# Fitting a helical minibinder to a lipocalin-like sheet

How does a binder grip a surface where hydrophobic side chains are scattered among serines, threonine and glycines, with acidic loops at the edge? It has to cover the greasy parts without stranding polar groups away from water. That was the problem posed by this site on a lipocalin-like domain-containing protein from Flavisolibacter.

Target sequence: MSMRSRILSSALLALIVVFSACKKDKDSTDPIVNPTSAALTAKVDGVNFQSKEAGAVSSIDSHSFFLSATDAQDNSISLTGPAAVGTYTGATNDETSGIYINKDGALWMSSMGDGTVTITITKYDVSSKKMSGTFSFTAPAAGSNATGTKTVTNGSFTDVTFVVQ

The starting 68-residue minibinder: MEEQQKRVIELLTEAGADNMGITVEQFREKFAEVYAAPNPLQKILQLVRLMKPIAREKARREARERRQ

Predicted structure:
Amino acid sequence: MSMRSRILSSALLALIVVFSACKKDKDSTDPIVNPTSAALTAKVDGVNFQSKEAGAVSSIDSHSFFLSATDAQDNSISLTGPAAVGTYTGATNDETSGIYINKDGALWMSSMGDGTVTITITKYDVSSKKMSGTFSFTAPAAGSNATGTKTVTNGSFTDVTFVVQ
Amino acid sequence: MEEQQKRVIELLTEAGADNMGITVEQFREKFAEVYAAPNPLQKILQLVRLMKPIAREKARREARERRQ
């Protein structure tokens, strides 16, 4: 009876934890556990960027991807490049770009001026439709709504879902 | 994701139009063939990149004209 009683108590504890999560909201979602819950992370001018939402599109016709992630403040990082495992730079591939857009719609992109980008695709799985990789870029302002240069470092994305077009 | 791709295209269009000193509507009309393509994003990125040198040359010309 004690094993079954413990199992029933575990089920009740699960219900209590749900209520405690509503009351405490600090149980398994405590931020000290692991920040890997974000599909894309990076540093933007040394400030952590953690995606709230991320997704990608892969084009059969152009053999390219577009991946975009948005943080909780509605800033976004977007990446473009070849849709295959490999390492790509703006110098070796014209389609390879890094883009930063802040919440106000100001735009920085690596293809401007002396901008740079490196994107490494480590996983591109057509069966699961998941892609993973790393990136970094420097992106001068584009248009008149932005100034200066954004430096994006330590970029990583893991198992971002893509849709084939 | 399609919504985010459209948002990026719109902001690139604004940047390209600004670099050329024209309206967004004029930019879309001038490059209508690009926007009609199935996946226009890559081409629009290249257009905005190329427009930056044109904007610099225009600004230099205007600065020279003000000195006359």

All structures and changes in binding described here came from computation, with nothing measured in the lab. Each trial mutated the parent sequence, meaning the best binder so far, and was ranked against it.

## Trial 1: L11Y/L12Y

L11Y/L12Y ranked lower than the starting design. In helix 1, Leu11 had rested against the target's Ile101 and Gly105, and Leu12 against its Leu107 and Met109. The variant could not be placed reliably. Tyrosines may have been too bulky or polar for this patch, but neither mutation was tested alone.

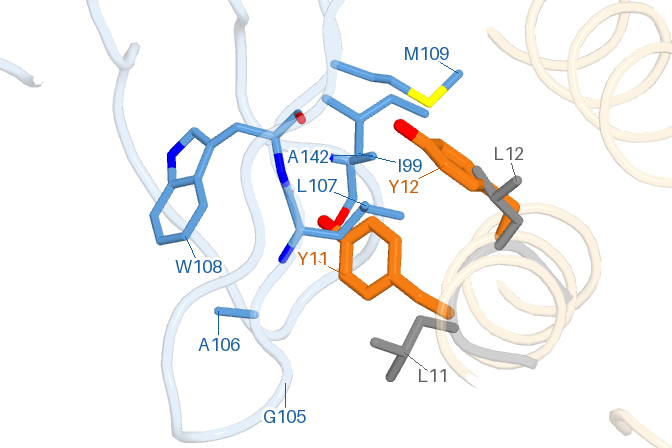
L11Y/L12Y laid onto the parent pose near target Gly105, Leu107 and Met109, with old side chains gray, new ones orange and target residues blue. In every panel, a dashed line is a polar contact in that particular model; the text goes by what most predictions agree on, which may be fewer bonds.

## Trial 2: R49K

R49K left the ranking about where it was. Like arginine, lysine at this helix 4 position formed a salt bridge with target Asp94 and touched target Ser111, although binder Leu45 lost contact with target Met109. Either positive side chain seemed to serve, and the parent sequence kept arginine.

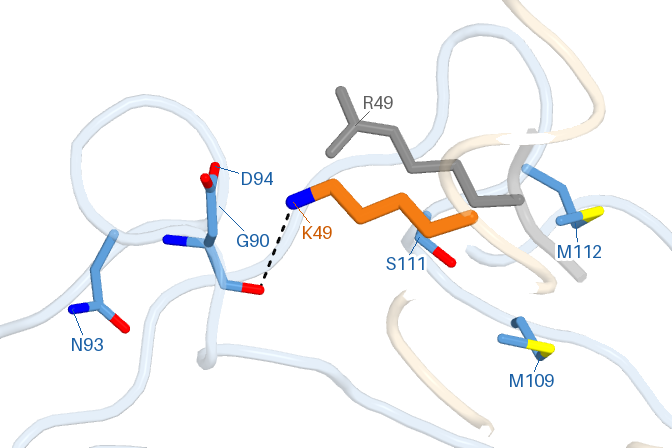
R49K beside target Asp94, Ser111 and Met112.

## Trial 3: M1E/R49V

With M1E/R49V, the design ranked far lower. The binder's N-terminal Met1 had covered target Gly55, Ala56, Val57, Phe66 and Ser68, while binder Arg49 had paired with target Asp94. Valine cannot make that salt bridge, a plausible cost, but no dependable pose emerged and the two effects could not be separated.

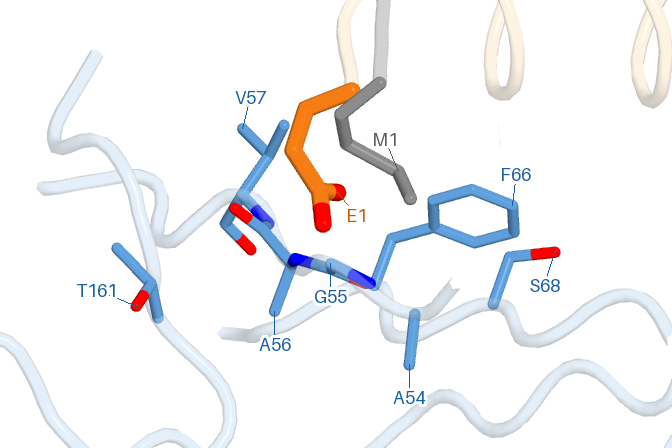
M1E laid onto the parent pose near target Gly55, Val57 and Phe66.

## Trial 4: R7Q/Q46N

The pair R7Q/Q46N ranked lower. Arg7 in helix 1 had only grazed target Asp74, Ile101 and Asn102, and Gln46 in helix 4 had been just as marginal at target Asp94 and Glu95. The variant's placement was uncertain, and such faint contacts did not explain the drop.

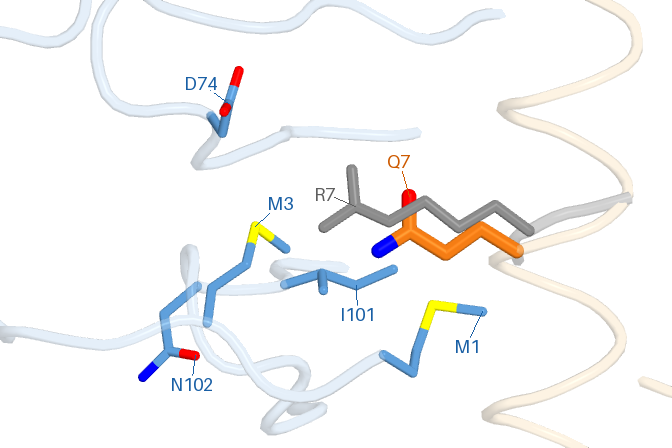
R7Q with target Asp74, Ile101 and Asn102.

## Trial 5: Q4L/A15F

Q4L/A15F ranked below the parent sequence. On helix 1, Gln4 had hydrogen-bonded to target Ser68 and Ser76, and Ala15 had sat against target Ala142. Leucine offers those hydroxyls no partner, and phenylalanine needs much more room than alanine. Either could have hurt, though there was no trustworthy pose to check.

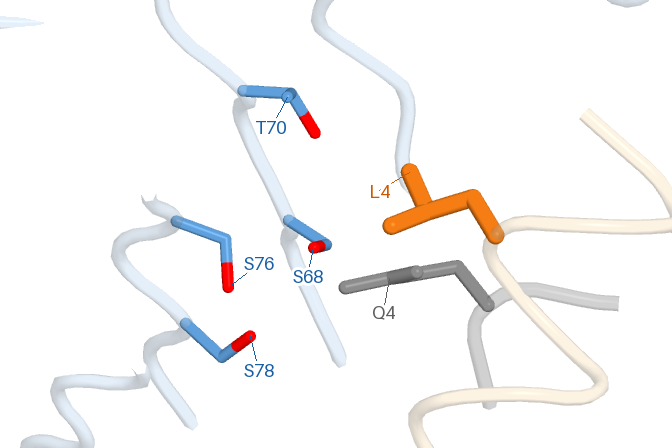
Q4L among target Ser68, Thr70, Ser76 and Ser78.

## Trial 6: E2M/L45I

E2M/L45I ranked far higher and became the parent sequence. Position 2 in helix 1 had no lasting target contact before or after. In helix 4, Leu45 had touched target Thr80, Ile99 and Met109, of which isoleucine kept only Met109, while binder Gln46 gained a hydrogen bond to the backbone of target Asp94. The helix may have settled better against that loop, but this trial alone could not divide the credit.

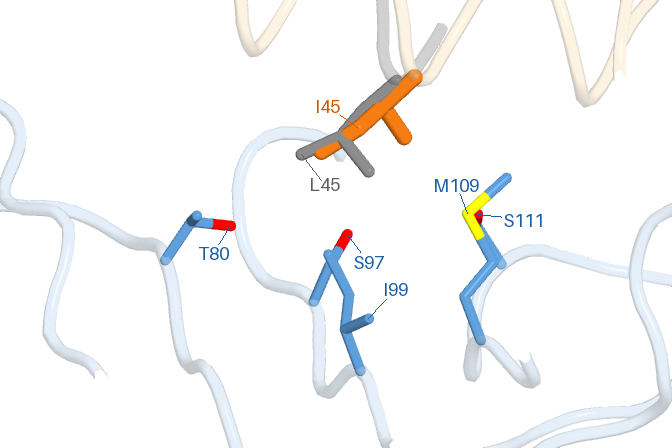
L45I near target Thr80, Ile99 and Met109.

## Trial 7: I45L

The reversion I45L ranked lower. Leucine regained target Thr80 alongside Met109, but binder Gln46 lost its bond to the target Asp94 backbone. Because binder Met2 stayed in place, this isolated a benefit of isoleucine over leucine, perhaps through the positioning of its neighbor. Touching more of the target was not automatically better.

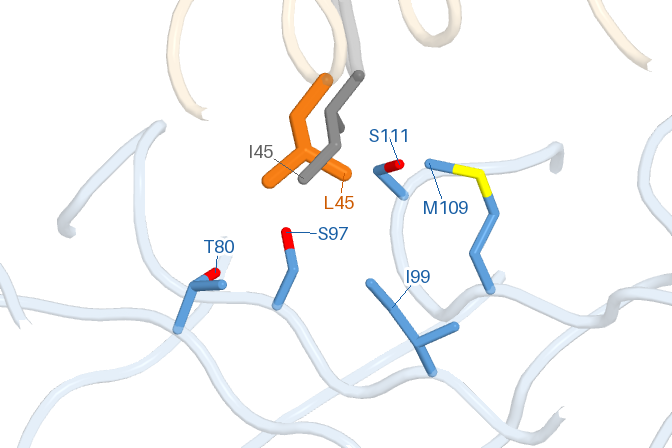
I45L with target Thr80, Ser97 and Met109.

## Trial 8: D18E

D18E made no appreciable difference to the ranking. Asp18 in helix 1 had hydrogen-bonded to the backbone and side chain of target Ser144, and the longer glutamate did likewise while also leaning against it. Binder Asn39 gained a bond to target Ser64. The additions brought no predicted advantage, so aspartate stayed.

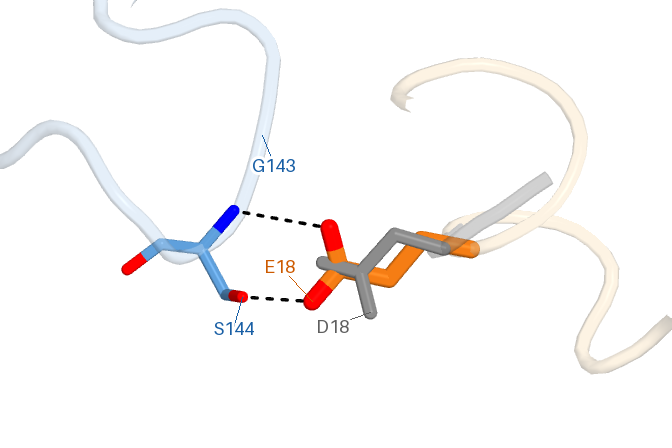
D18E beside target Gly143 and Ser144.

## Trial 9: M2E/D18E

Combined as M2E/D18E, these mutations ranked lower. Binder Glu18 kept the bonds to target Ser144 and had been neutral alone, which pointed to M2E. Yet neither residue at position 2 contacted the target steadily, so any effect was presumably indirect. Nearby, binder Met1 and Gln4 lost packing against target Val57 and Ser68, respectively, although binder Arg7 gained a bond to the target Asn102 backbone.

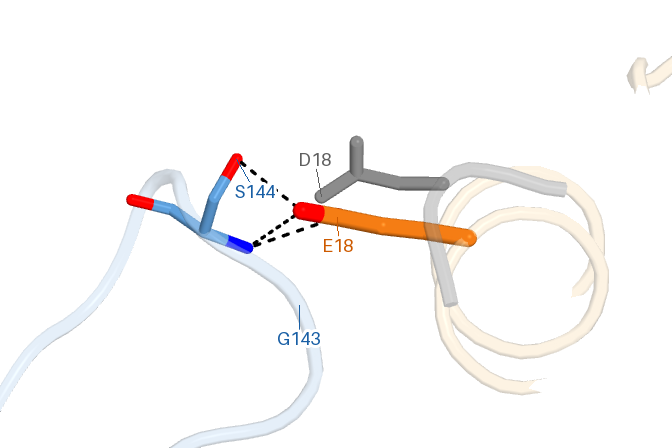
D18E with the target's Gly143 and Ser144.

## Trial 10: Q5M

Q5M ranked far higher and was carried forward. Gln5 in helix 1 had touched target Phe66 and hydrogen-bonded to target Gln165, whereas methionine lay across target Val57 and Phe66. Reaching both of these hydrophobic strand residues probably outweighed the lost bond.

The binder also shifted. Its Leu41 reached target Val57, its Asn39 met target Gln165, and its Asn19 bonded to the target Ala142 backbone, while its Met1 withdrew from target Ala56, Val57 and Ser68.

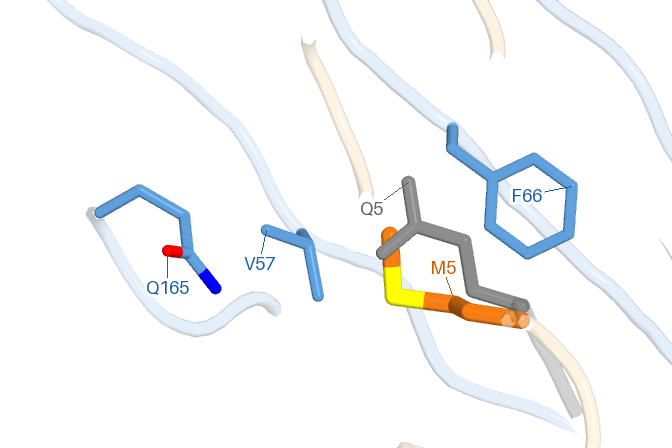
Q5M near target Val57, Phe66 and Gln165.

## Trial 11: V48H

V48H ranked lower than the new parent sequence. Val48 in helix 4 had nestled against target Glu95 and Ser97. Histidine kept those contacts and added hydrogen bonds to the backbone of target Asp94 and Thr96. The contacts alone did not explain the loss, though the bonds may not have repaid the cost of stripping water from a larger, polar ring.

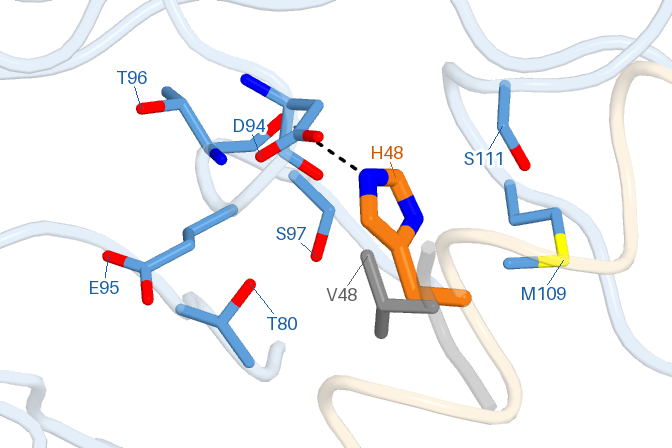
V48H among target Asp94, Glu95, Thr96 and Ser97.

## Trial 12: M5Q/R49E

The M5Q/R49E variant ranked far lower. Binder Gln5 held target Phe66 but not Val57, and the pose shifted, undoing the contacts gained by binder Asn19, Asn39 and Leu41. Binder Glu49 touched target Ser111 in place of Asp94 and Glu95, losing the salt bridge. Repulsion from that acidic loop was plausible, but reversing Q5M could have explained the fall by itself.

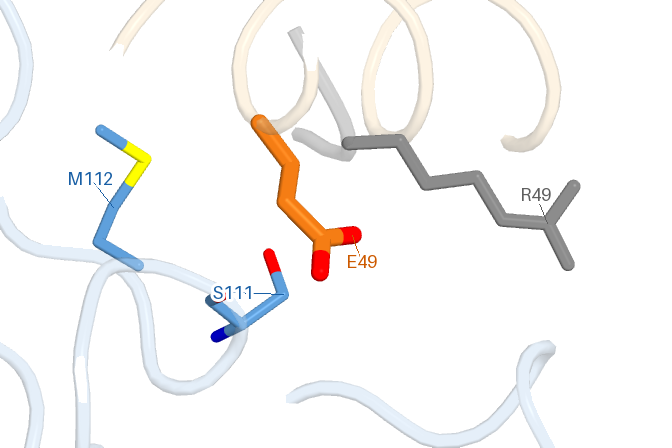
R49E near target Ser111 and Met112, with the old binder laid onto the new pose.

## Trial 13: A15V/K52Q

A15V/K52Q ranked about level and was not kept. Binder Val15 still met target Ala142, and binder Leu11 and Leu12 picked up target Leu107. In helix 4, Lys52 had bonded to the target Gly90 backbone, whereas glutamine merely brushed target Ser111. Either both mutations mattered little or their effects cancelled.

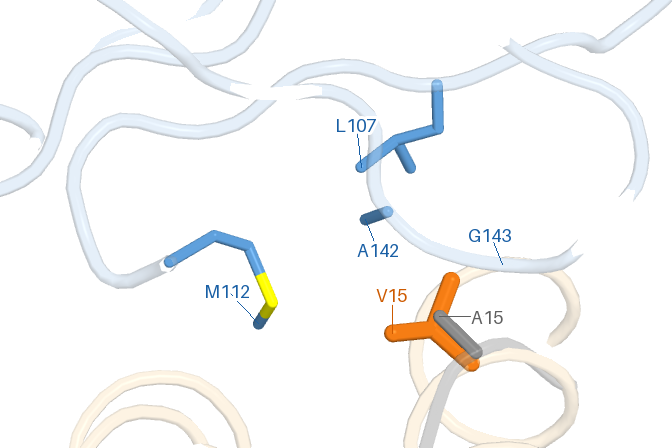
A15V beside target Leu107 and Ala142.

## Trial 14: M5Y/L41V

Introducing M5Y/L41V lowered the ranking. Binder Tyr5 touched target Phe66 but missed Val57. In helix 4, Leu41 had spanned target Val57, Ser58, Ser59, Phe65 and Phe66, and the shorter valine gave up Ser58 and Phe66 while adding Ser64. Neither position now bridged target Val57 and Phe66, a likely cost that could not be assigned to one mutation.

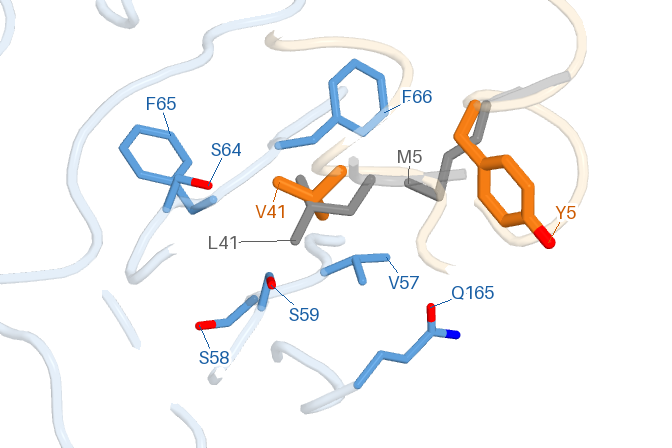
M5Y/L41V with target Val57, Ser59, Phe65 and Phe66.

## Trial 15: D18Y

The ranking held steady with D18Y. Binder Asp18 had bonded to the backbone of target Ser144, while tyrosine instead lay against target Gly143 and Ser144. Packing apparently could substitute for a hydrogen bond at this loop, and the parent sequence stayed as it was.

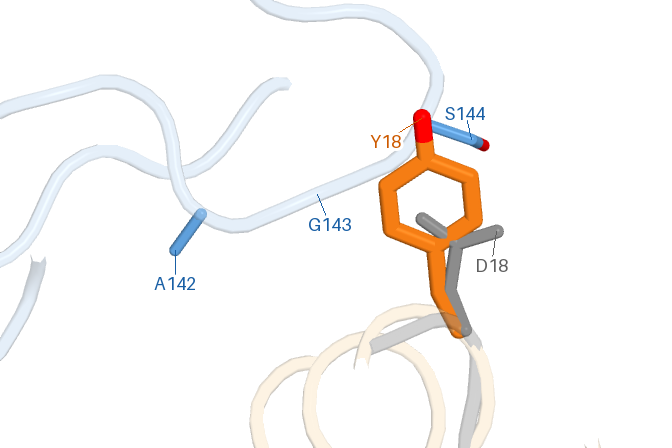
D18Y near target Ala142, Gly143 and Ser144.

## Trial 16: L12F/A55G

L12F/A55G came out lower in the ranking. Binder Leu12 had touched target Met109, and phenylalanine extended to target Ile99 and Leu107 as well. In helix 4, Gly55 all but lost alanine's contact with target Met112. Glycine also tends to destabilize helices, so it may have been responsible, although a poor fit of the ring remained possible.

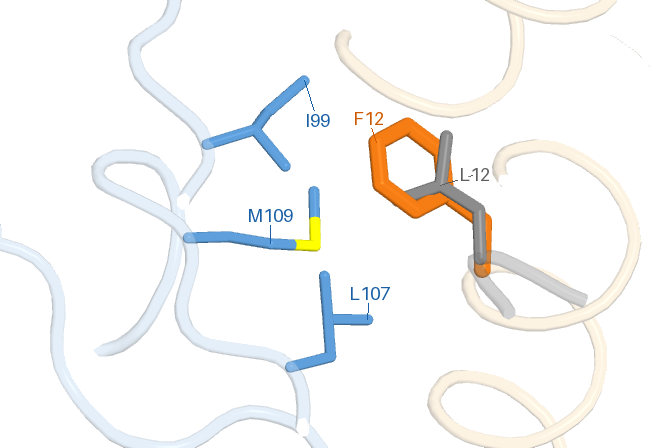
L12F among target Ile99, Leu107 and Met109.

## Trial 17: I45M

I45M ranked on a par with the parent sequence, which kept isoleucine. In the shifted pose, both side chains contacted target Ser64, Thr80 and Glu95. Unbranched methionine doing as well suggested that isoleucine's branching was not essential here, despite its earlier advantage over leucine.

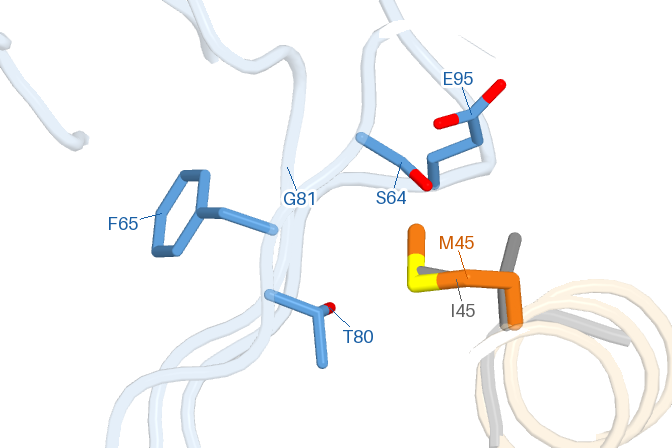
I45M with target Ser64, Thr80 and Glu95.

## Trial 18: M1Q/M5E

M1Q/M5E ranked about the same and was not adopted. Binder Gln1 left target Phe66, touched Gly55 and Ala56, and bonded to the Gly55 backbone. Binder Glu5 still spanned target Val57 and Phe66 while bonding to target Gln165, though binder Gln4 lost its serine hydrogen bonds. Reaching Val57 may thus have mattered more than methionine's hydrophobicity, unless M1Q masked a loss.

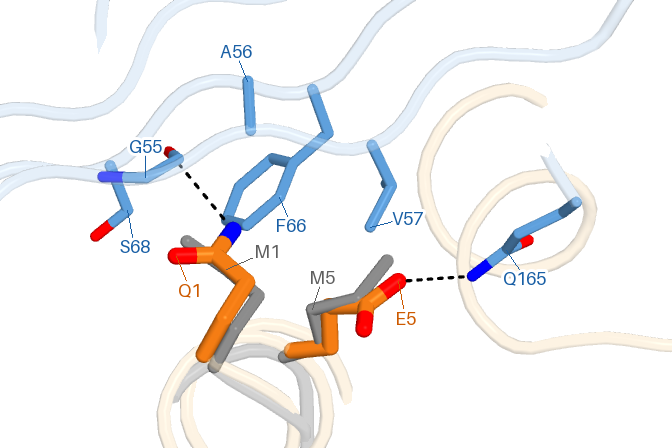
M1Q/M5E near target Gly55, Val57, Phe66 and Gln165.

## Trial 19: Q4H/A15I

After Q4H/A15I, the ranking was essentially unchanged. Binder His4 kept a bond to target Ser68, exchanged target Ser76 for Ser78 and touched target Phe66. Binder Ile15 reached target Leu107 as well as Ala142. Meanwhile, binder Leu11 traded target Gly105 for Leu107, and binder Asn19 lost its bond to the target Ala142 backbone. Gains and losses seemed to balance, and neither mutation was kept.

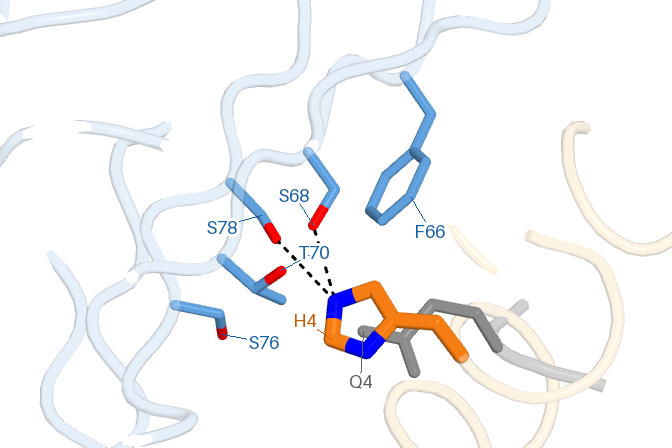
Q4H beside target Phe66, Ser68, Ser76 and Ser78.

## The final design

The best design carried E2M/Q5M/L45I and ranked far higher than the start, with a confidently predicted interface.

Final sequence: MMEQMKRVIELLTEAGADNMGITVEQFREKFAEVYAAPNPLQKIIQLVRLMKPIAREKARREARERRQ

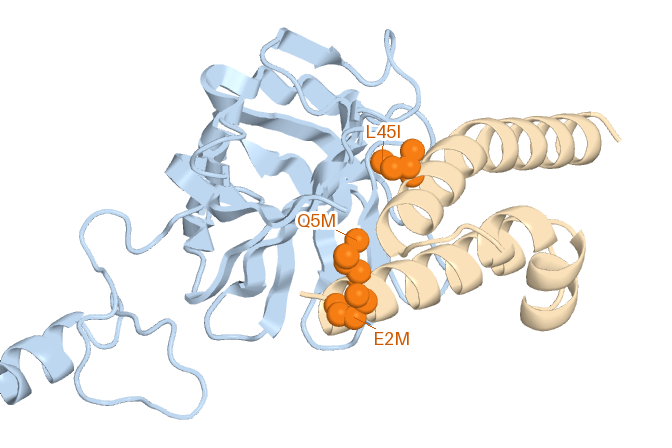
The whole final complex, with the target pale blue, the binder pale orange and the side chains changed by E2M/Q5M/L45I as orange spheres.

## What this target wants

The predictions favored covering target Val57 and Phe66 from both helices. Binder Met5 and Leu41 each bridged that pair, with binder Met1, Val8 and Ile44 also gathered around the ring. Methionine was the best-supported choice at position 5, while glutamate held level alongside M1Q. Binder Leu11, Leu12, Met51 and Ala55 covered a second hydrophobic area at target Ile101, Met109 and Met112.

On helix 4, the predictions favored isoleucine or methionine at 45, compact valine at 48, and probably a positive residue at 49 facing target Asp94. On helix 1, they accepted glutamine or histidine at 4 near the target serines, aliphatic residues at 15 and varied chemistry at 18. Methionine appeared preferable to glutamate at 2 despite making no steady contact.

The clearest things to avoid in the binder were Gln5, Leu45 and His48. Evidence against tyrosines at 5, 11 and 12, valine at 41, glycine at 55 and loss of the positive charge at 49 came only from paired mutations. Throughout, extra contacts alone were a poor guide to better predicted binding.